# Minibinder substitutions against 2-C-methyl-D-erythritol 2,4-cyclodiphosphate synthase

Target sequence: MFRVGFGQDSHRFSHDPNKKLILGGIEIMEEKGLKGNSDADVVIHAICAAIEQALGRVNFSVYADEMCKDGITDSVEYLKIAIVHMKEDGYKINNLGISIEAKTPKILPIEDKIKNRLVEILDIGKNRIGINATSGKGLTAFGQSEGIQVFAIVSLIKNEKN

Starting minibinder: NEDDEPEDTSGLTGKEKRQLVDAKTASHAFLIGVEDPDLKEQAKRIIRRVLRRFWKGKIDKDQAVAALRKRLGALVPGVDVNRLFNFYQPLN

In silico complex, binder last:
């Protein structure tokens, strides 16, 4: 059995000069952080939403909001739950596509670092993860440096019975 | 009682801080389907307290499982304590 999930998240840049920019589980140095109660990792959030949607489950915000209030602000912790839900339902990731719209930071120089971190978290082959990015030629608020938007699409395949 | 002290991370090592995060994550994940907020909070505290005693070496795994079955069974009917360990993977 094969399933597809689609996730979206967006966050404004923070006015707090101490807020770190976390994308795909990595800190991006010398860049403005995103506004949010968590680490505001918009890449991880989109992936969480895509996985839970593919499973026909409620959105990850249901458990992530409670975790955040309990002091768990690392979005990788939210993704760990989505991964366990996927495994419990008998699925594994076939491939993952990530589309980023942002003026800053430039994604191409950090793309490989993001992929490597996602390989560690998801335990899938690097060639199963694709990232593209654009400023959208400045046509949107994201291309005008007001925030970052991410879409994620995931395909899930049923595990073989063992 | 040391097991009842919430939110004090002072003096914890990096490994102990990771173990606390792992225990919190596991409790939230395991209790998603529990809708009563008072039951949820009670169960969350029980899980974190037992797992803290486990990672500090005060009890072994069999003792932790037994304590969780006893303390959670009345609060969360049909609880599968072994499923909790799908979410909990402590360092070491």
């Amino acid at each position: 059995m094969f399933r597809v999930g689609f996730g979206q998240d967006s966050h404004r840049f923070s006015h707090d000069p101490n807020k770190k920019l976390i994308l795909g589980g990595i800190e991006i140095m010398e860049e403005k952080g995103l506004k949010g109660n968590s680490d505001a990792d918009v890449v991880i959030h989109a992936i969480c939403a895509a996985i839970e949607q593919a499973l026909g489950r409620v959105n990850f915000s249901v458990y992530a909001d409670e975790m955040c209030k309990d002091g768990i602000t690392d979005s990788v912790e939210y993704l760990k739950i989505a991964i366990v839900h996927m495994k419990e339902d008998g699925y594994k990731i076939n491939n993952l596509g990530i589309s980023i719209e942002a003026k800053t930071p430039k994604i191409l120089p950090i793309e490989d670092k993001i992929k490597n971190r996602l390989v560690e978290i998801l335990d899938i082959g690097k060639n199963r993860i694709g990232i593209n990015a654009t400023s959208g030629k400045g046509l949107t608020a994201f291309g005008q440096s007001e925030g970052i938007q991410v879409f994620a699409i995931v395909s899930l395949i049923k595990n073989e019975k063992n | 009682n040391e097991d009842d002290e919430p939110e004090d991370t002072s003096g914890l090592t990096g490994k102990e801080k990771r173990q606390l995060v792992d225990a919190k994550t596991a409790s939230h994940a395991f209790l998603i389907g529990v809708e009563d907020p008072d039951l949820k909070e009670q169960a969350k505290r029980i899980i974190r307290r037992v797992l803290r005693r486990f990672w500090k070496g005060k009890i072994d795994k069999d003792q932790a499982v037994a304590a969780l079955r006893k303390r959670l069974g009345a609060l969360v009917p049909g609880v599968d304590v072994n499923r909790l360990f799908n979410f909990y993977q402590p360092l070491n």

The site on 2-C-methyl-D-erythritol 2,4-cyclodiphosphate synthase is mostly helical. It combines a hydrophobic patch (Tyr63, Met67, Ile72, Ile81, Val84) with acidic side chains (Glu66, Asp70, Glu77, Glu88). The 92-residue binder meets it mainly through helix 1, with further contacts from helices 2 and 4.

All structures here are computed, so every effect on binding is a prediction rather than a measurement. Each mutant is compared with the parent sequence, meaning the best design up to that point.

## 1. R83F

R83F, in helix 4, is predicted to be severely damaging. The binder's Arg83 forms a salt bridge with target Glu88, whereas phenylalanine rests against target Val84. Elsewhere, binder Thr25 gains packing against target Glu77, but binder Lys24 loses its salt bridge to target Asp70. The new packing apparently fails to make up for the lost charge pairs, and Arg83 stays.

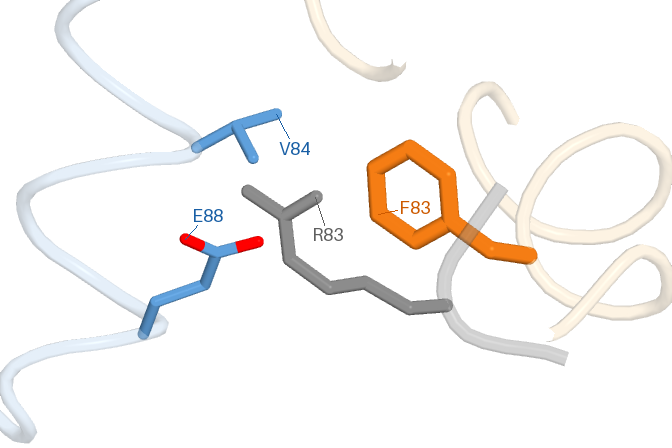
R83F beside target Val84 and Glu88, with the old side chain in gray, the new one in orange and target residues in blue. Throughout, dashed lines are the polar contacts of just the one model drawn; the discussion ignores those that don't recur across predictions.

## 2. N86D

N86D is expected to hurt and is not kept. Asn86, on binder helix 4, only grazes target Val84 and Glu88, and aspartate makes no lasting contact. A negative charge so near the target's Glu88 may be unfavorable.

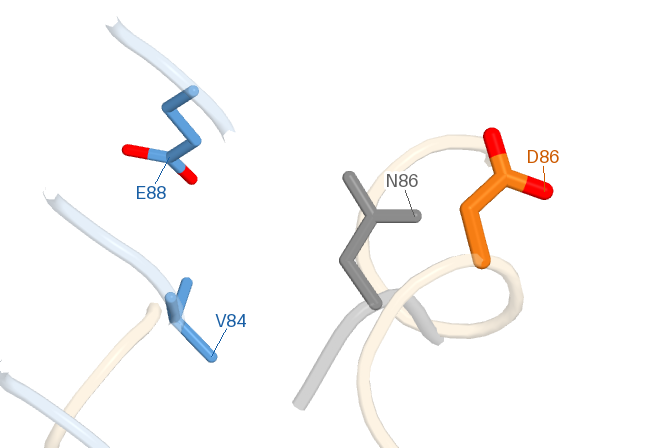
N86D with target Val84 and Glu88.

## 3. R18K

The helix 1 substitution R18K is predicted to be damaging. Binder Arg18 pairs with target Glu77, despite lying near the positive target Lys80. Lysine keeps the charge but holds no contact, perhaps because its reach is shorter. Binder Arg83 gains packing against target Glu88, yet the starting design remains the parent sequence.

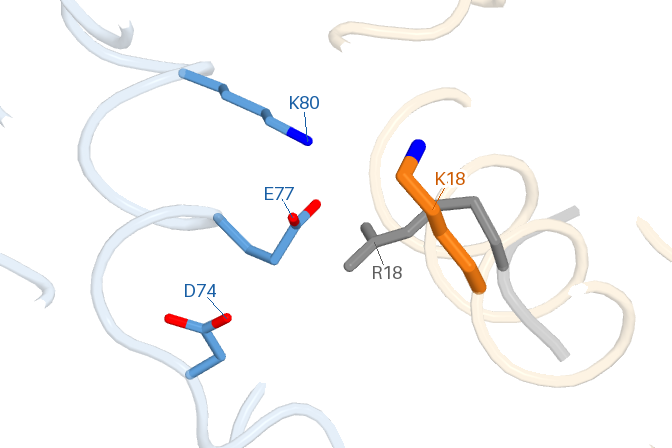
R18K with target Asp74, Glu77 and Lys80.

## 4. K70E, R83T, N86D, F87L

Together, K70E, R83T, N86D and F87L are expected to hurt. On binder helix 4, Leu87 touches target Val84, Lys87 and Glu88, where phenylalanine meets only Val84. However, binder Thr83 gives up the salt bridge to target Glu88, and N86D is already unfavorable alone. Binder position 70, in helix 3, stays off the interface. The changes at 83 and 86 plausibly outweigh the wider packing, and the set is dropped.

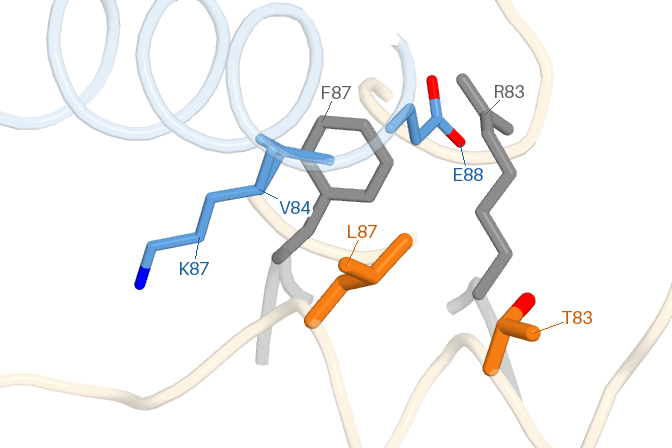
F87L and R83T with target Val84, Lys87 and Glu88, the old binder superimposed on the new pose.

## 5. A29L, F87L, P90G

The combination of A29L, F87L and P90G is predicted to be advantageous and becomes the parent sequence. In binder helix 1, Ala29 touches only target Ile81, while leucine spans Ile81 and Val84. In helix 4, Leu87 keeps phenylalanine's contact with target Val84, and position 90 engages the target as neither proline nor glycine. Fuller coverage of the hydrophobic patch is a likely explanation, though this mutant cannot separate the three substitutions.

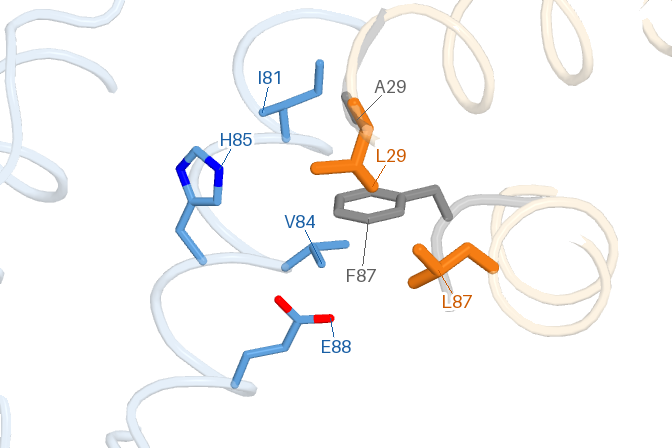
F87L and A29L with target Ile81, Val84, His85 and Glu88.

## 6. R18N, E41R, A43G

R18N with E41R and A43G is expected to hurt badly, and none is retained. In this parent sequence, binder Arg18 merely lies near the like-charged target Lys80, and asparagine makes no contact. Binder positions 41 and 43 stay clear of the target, while binder Leu87 gains packing against target Glu88. These contacts do not explain the loss. One possibility is that glycine destabilizes helix 2.

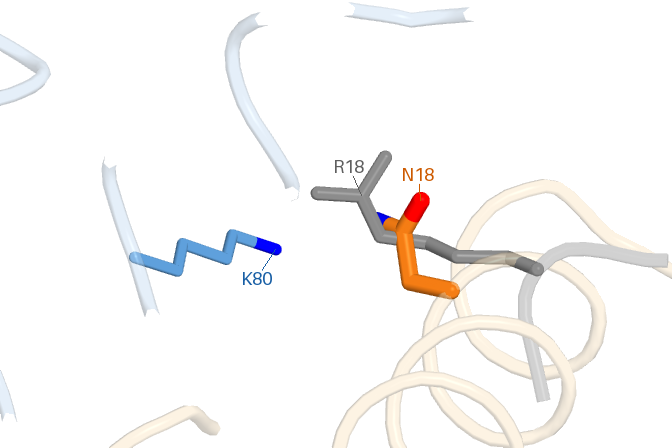
R18N with target Lys80.

## 7. T25I, L29H, K40T

The mutant carrying T25I, L29H and K40T is predicted to be highly damaging. In the parent sequence, Thr25 sits against target Met67 and Ile81 and hydrogen-bonds to Glu77, Leu29 covers target Ile81 and Val84, and Lys40 pairs with target Glu66. The mutant cannot be placed reliably on the target, so its contacts are unknown. Removing the threonine hydroxyl, putting polar histidine on a hydrophobic patch and losing the lysine charge could each contribute. All three are discarded.

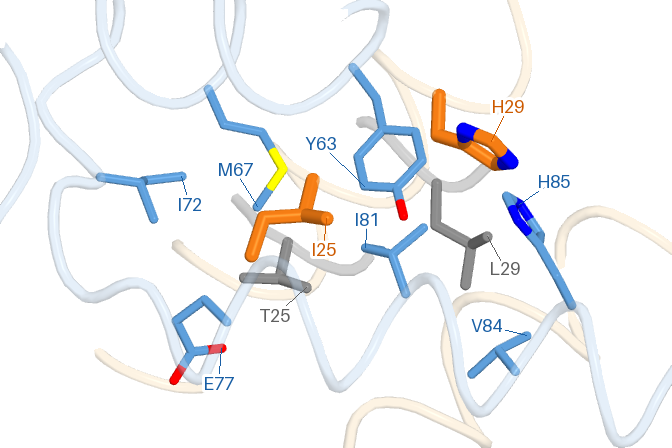
T25I and L29H with target residues including Met67, Glu77, Ile81 and Val84.

## 8. K58Q

K58Q is expected to hurt greatly. Lys58 lies in a binder loop without a persistent target contact, yet the mutant has no dependable binding arrangement. The contacts offer no explanation, and the parent sequence stands.

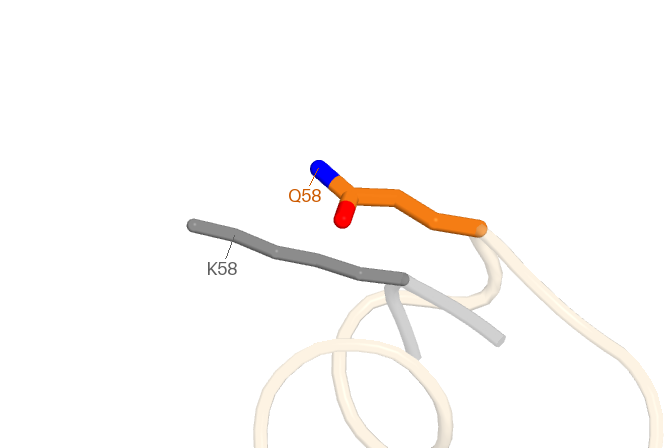
K58Q, with the mutant overlaid on the parent's pose and no target residue near enough to draw.

## 9. D22S, A23L, A26M, K58Q

As a group, D22S, A23L, A26M and K58Q are expected to help, and all four are carried forward. Binder Asp22, in helix 1, sits near target Glu77, so serine may relieve charge repulsion. None of the new side chains holds a target contact itself. In helix 4, binder Tyr88 gains a hydrogen bond to target Glu77, and binder Leu87 extends to target Lys87 and Glu88.

Binder Arg83 loses its salt bridge to target Glu88, which suggests that the pair is dispensable in this setting. No single substitution can take the credit, and the presence of K58Q shows that a change unfavorable alone can belong to a favorable set.

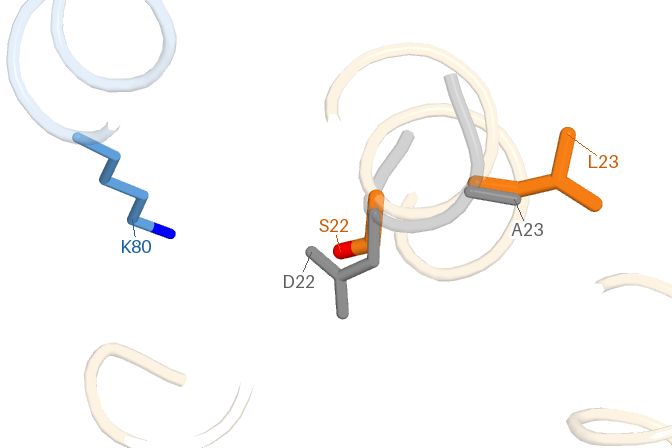
D22S and A23L with target Lys80.

## 10. A74E

A74E is predicted to be tolerated, leaving binding about the same. Neither alanine nor glutamate engages the target from this position in binder helix 3, which fits the neutral result. The parent sequence keeps Ala74.

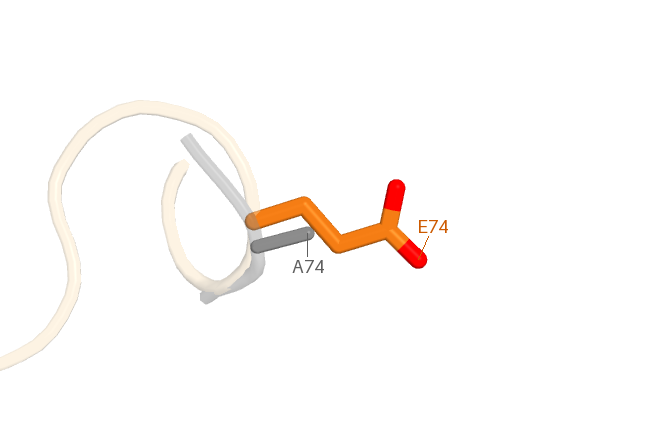
A74E, with no target residue close enough to show.

## 11. L84Y

L84Y, in helix 4, is predicted to be strongly advantageous and joins the parent sequence. Binder Leu84 only brushes target Val84 and Glu88. Tyrosine lies against that glutamate and hydrogen-bonds to it, probably because its longer ring carries a hydroxyl within reach of the carboxylate.

Binder Ile32 also gains contact with target His85, and binder Leu91 with target Lys87. The gain comes despite the loss of the salt bridges from binder Lys40 and Arg48 to target Glu66 and Asp70.

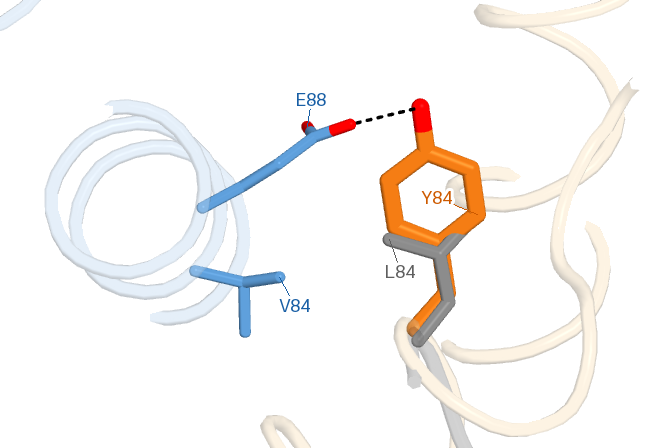
L84Y with target Val84 and Glu88.

## 12. R53Q, K56R, K70R, Y84L

Combining R53Q, K56R, K70R and Y84L is expected to hurt severely. The first three, in binder helices 2 and 3, are off the interface before and after. Returning to Leu84 removes the hydrogen bond and packing with target Glu88. Binder Lys40 and Arg48 recover their salt bridges, but binder Lys24 loses its salt bridge and packing with target Asp70. Given mutant 11, the missing tyrosine is the likeliest cause. The parent sequence is unchanged.

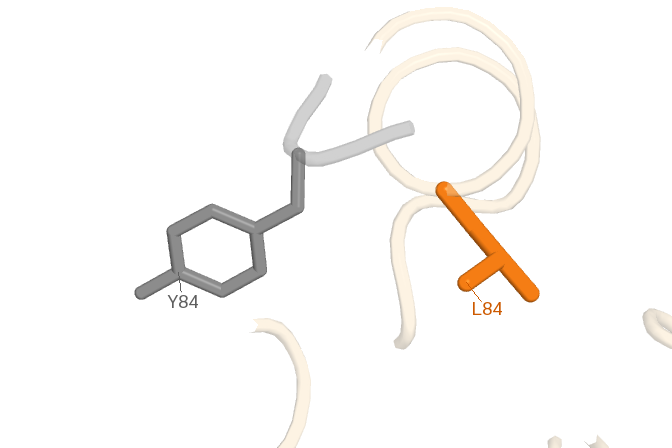
Y84L, with the old binder superimposed on the new pose and no target residue within drawing range.

## 13. K24L, L29P, Y84H, N92E

K24L, L29P, Y84H and N92E are jointly predicted to be very damaging and are set aside. Binder Lys24 holds target Asp70 through a salt bridge, packing and a backbone hydrogen bond, while leucine keeps only the contact with target Ile72. Binder Pro29 touches target Ile81 but loses Val84, and may distort helix 1. Binder His84 still hydrogen-bonds to target Glu88 but lacks tyrosine's packing. At the binder's C terminus, Glu92 loses asparagine's hydrogen bond to the backbone of target Glu120. The damage cannot be assigned to any one loss.

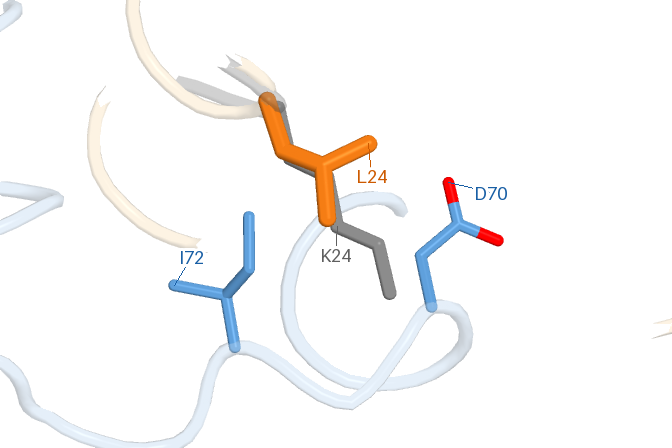
K24L with target Asp70 and Ile72.

## 14. L29A

The reversion L29A is expected to hurt, so Leu29 stays. Alanine still touches target Ile81 but no longer reaches Val84. This isolates binder position 29 and supports the inference that leucine's larger hydrophobic surface contributes to the gain in mutant 5.

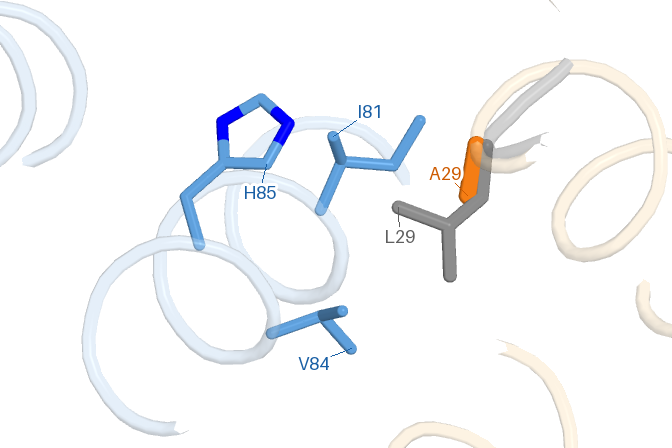
L29A with target Ile81, Val84 and His85.

## 15. K24I, I32M, Y84F, Y88F

The set K24I, I32M, Y84F and Y88F is predicted to be strongly damaging and is not adopted. Binder Ile24 keeps target Ile72 but loses Asp70, against which binder His28 also stops packing. Binder Met32 retains target Tyr63 and trades His85 for Val62. Binder Phe84 still rests on target Glu88, and binder Phe88 meets target Lys80 and now Val84, but the hydrogen bonds to target Glu88 and Glu77 disappear. Stripping polar partners from the target's acidic residues probably drives the loss, although no substitution is isolated.

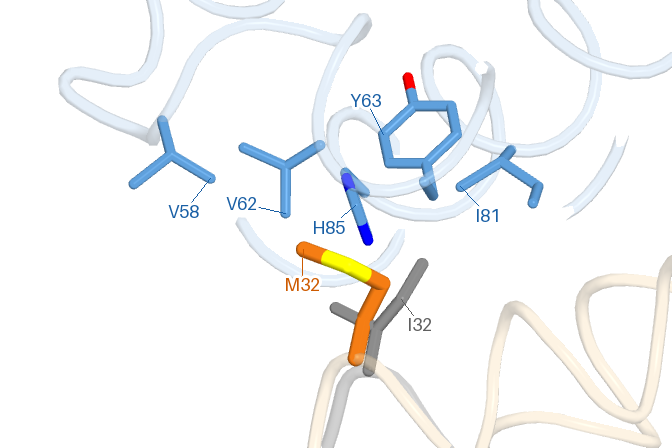
I32M with target Val58, Val62, Tyr63, Ile81 and His85.

## The resulting design and what the target wants

Mutant 11 is the best design overall, with predicted binding far better than the starting design's. It carries D22S, A23L, A26M, A29L, K58Q, L84Y, F87L and P90G.

Final sequence: NEDDEPEDTSGLTGKEKRQLVSLKTMSHLFLIGVEDPDLKEQAKRIIRRVLRRFWKGQIDKDQAVAALRKRLGALVPGVDVNRYFNLYQGLN

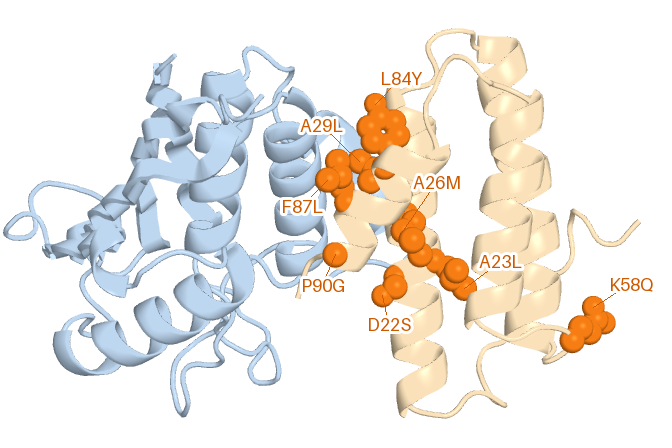
The final complex, with the target in pale blue, the binder in pale orange and side chains that differ from the start as orange spheres.

The predictions favor hydrophobic coverage of the target's patch together with polar partners for its acidic residues. On binder helix 1, that means Lys24 and His28 for target Asp70, and a small hydroxyl-bearing Thr25 for target Glu77, Met67 and Ile81. Aliphatic Leu29 covers target Ile81 and Val84, and Ile32 meets target Tyr63 and His85.

On helix 4, they favor tyrosines that both pack and donate hydrogen bonds: binder Tyr84 to target Glu88, and binder Tyr88 to target Glu77. Binder Leu87 and the tail residues Leu91 and Asn92 extend the interface. Leu29 and Tyr84 have support from single substitutions, while the others rest on modelled contacts or combined changes.

The predictions argue against acidic binder residues near target Glu77 or Glu88, purely hydrophobic replacements for the polar contacts, and small, polar or helix-breaking residues at binder position 29. They also favor keeping binder Arg18 and Arg83, since every mutant replacing either fares worse, although neither holds a contact in the final model.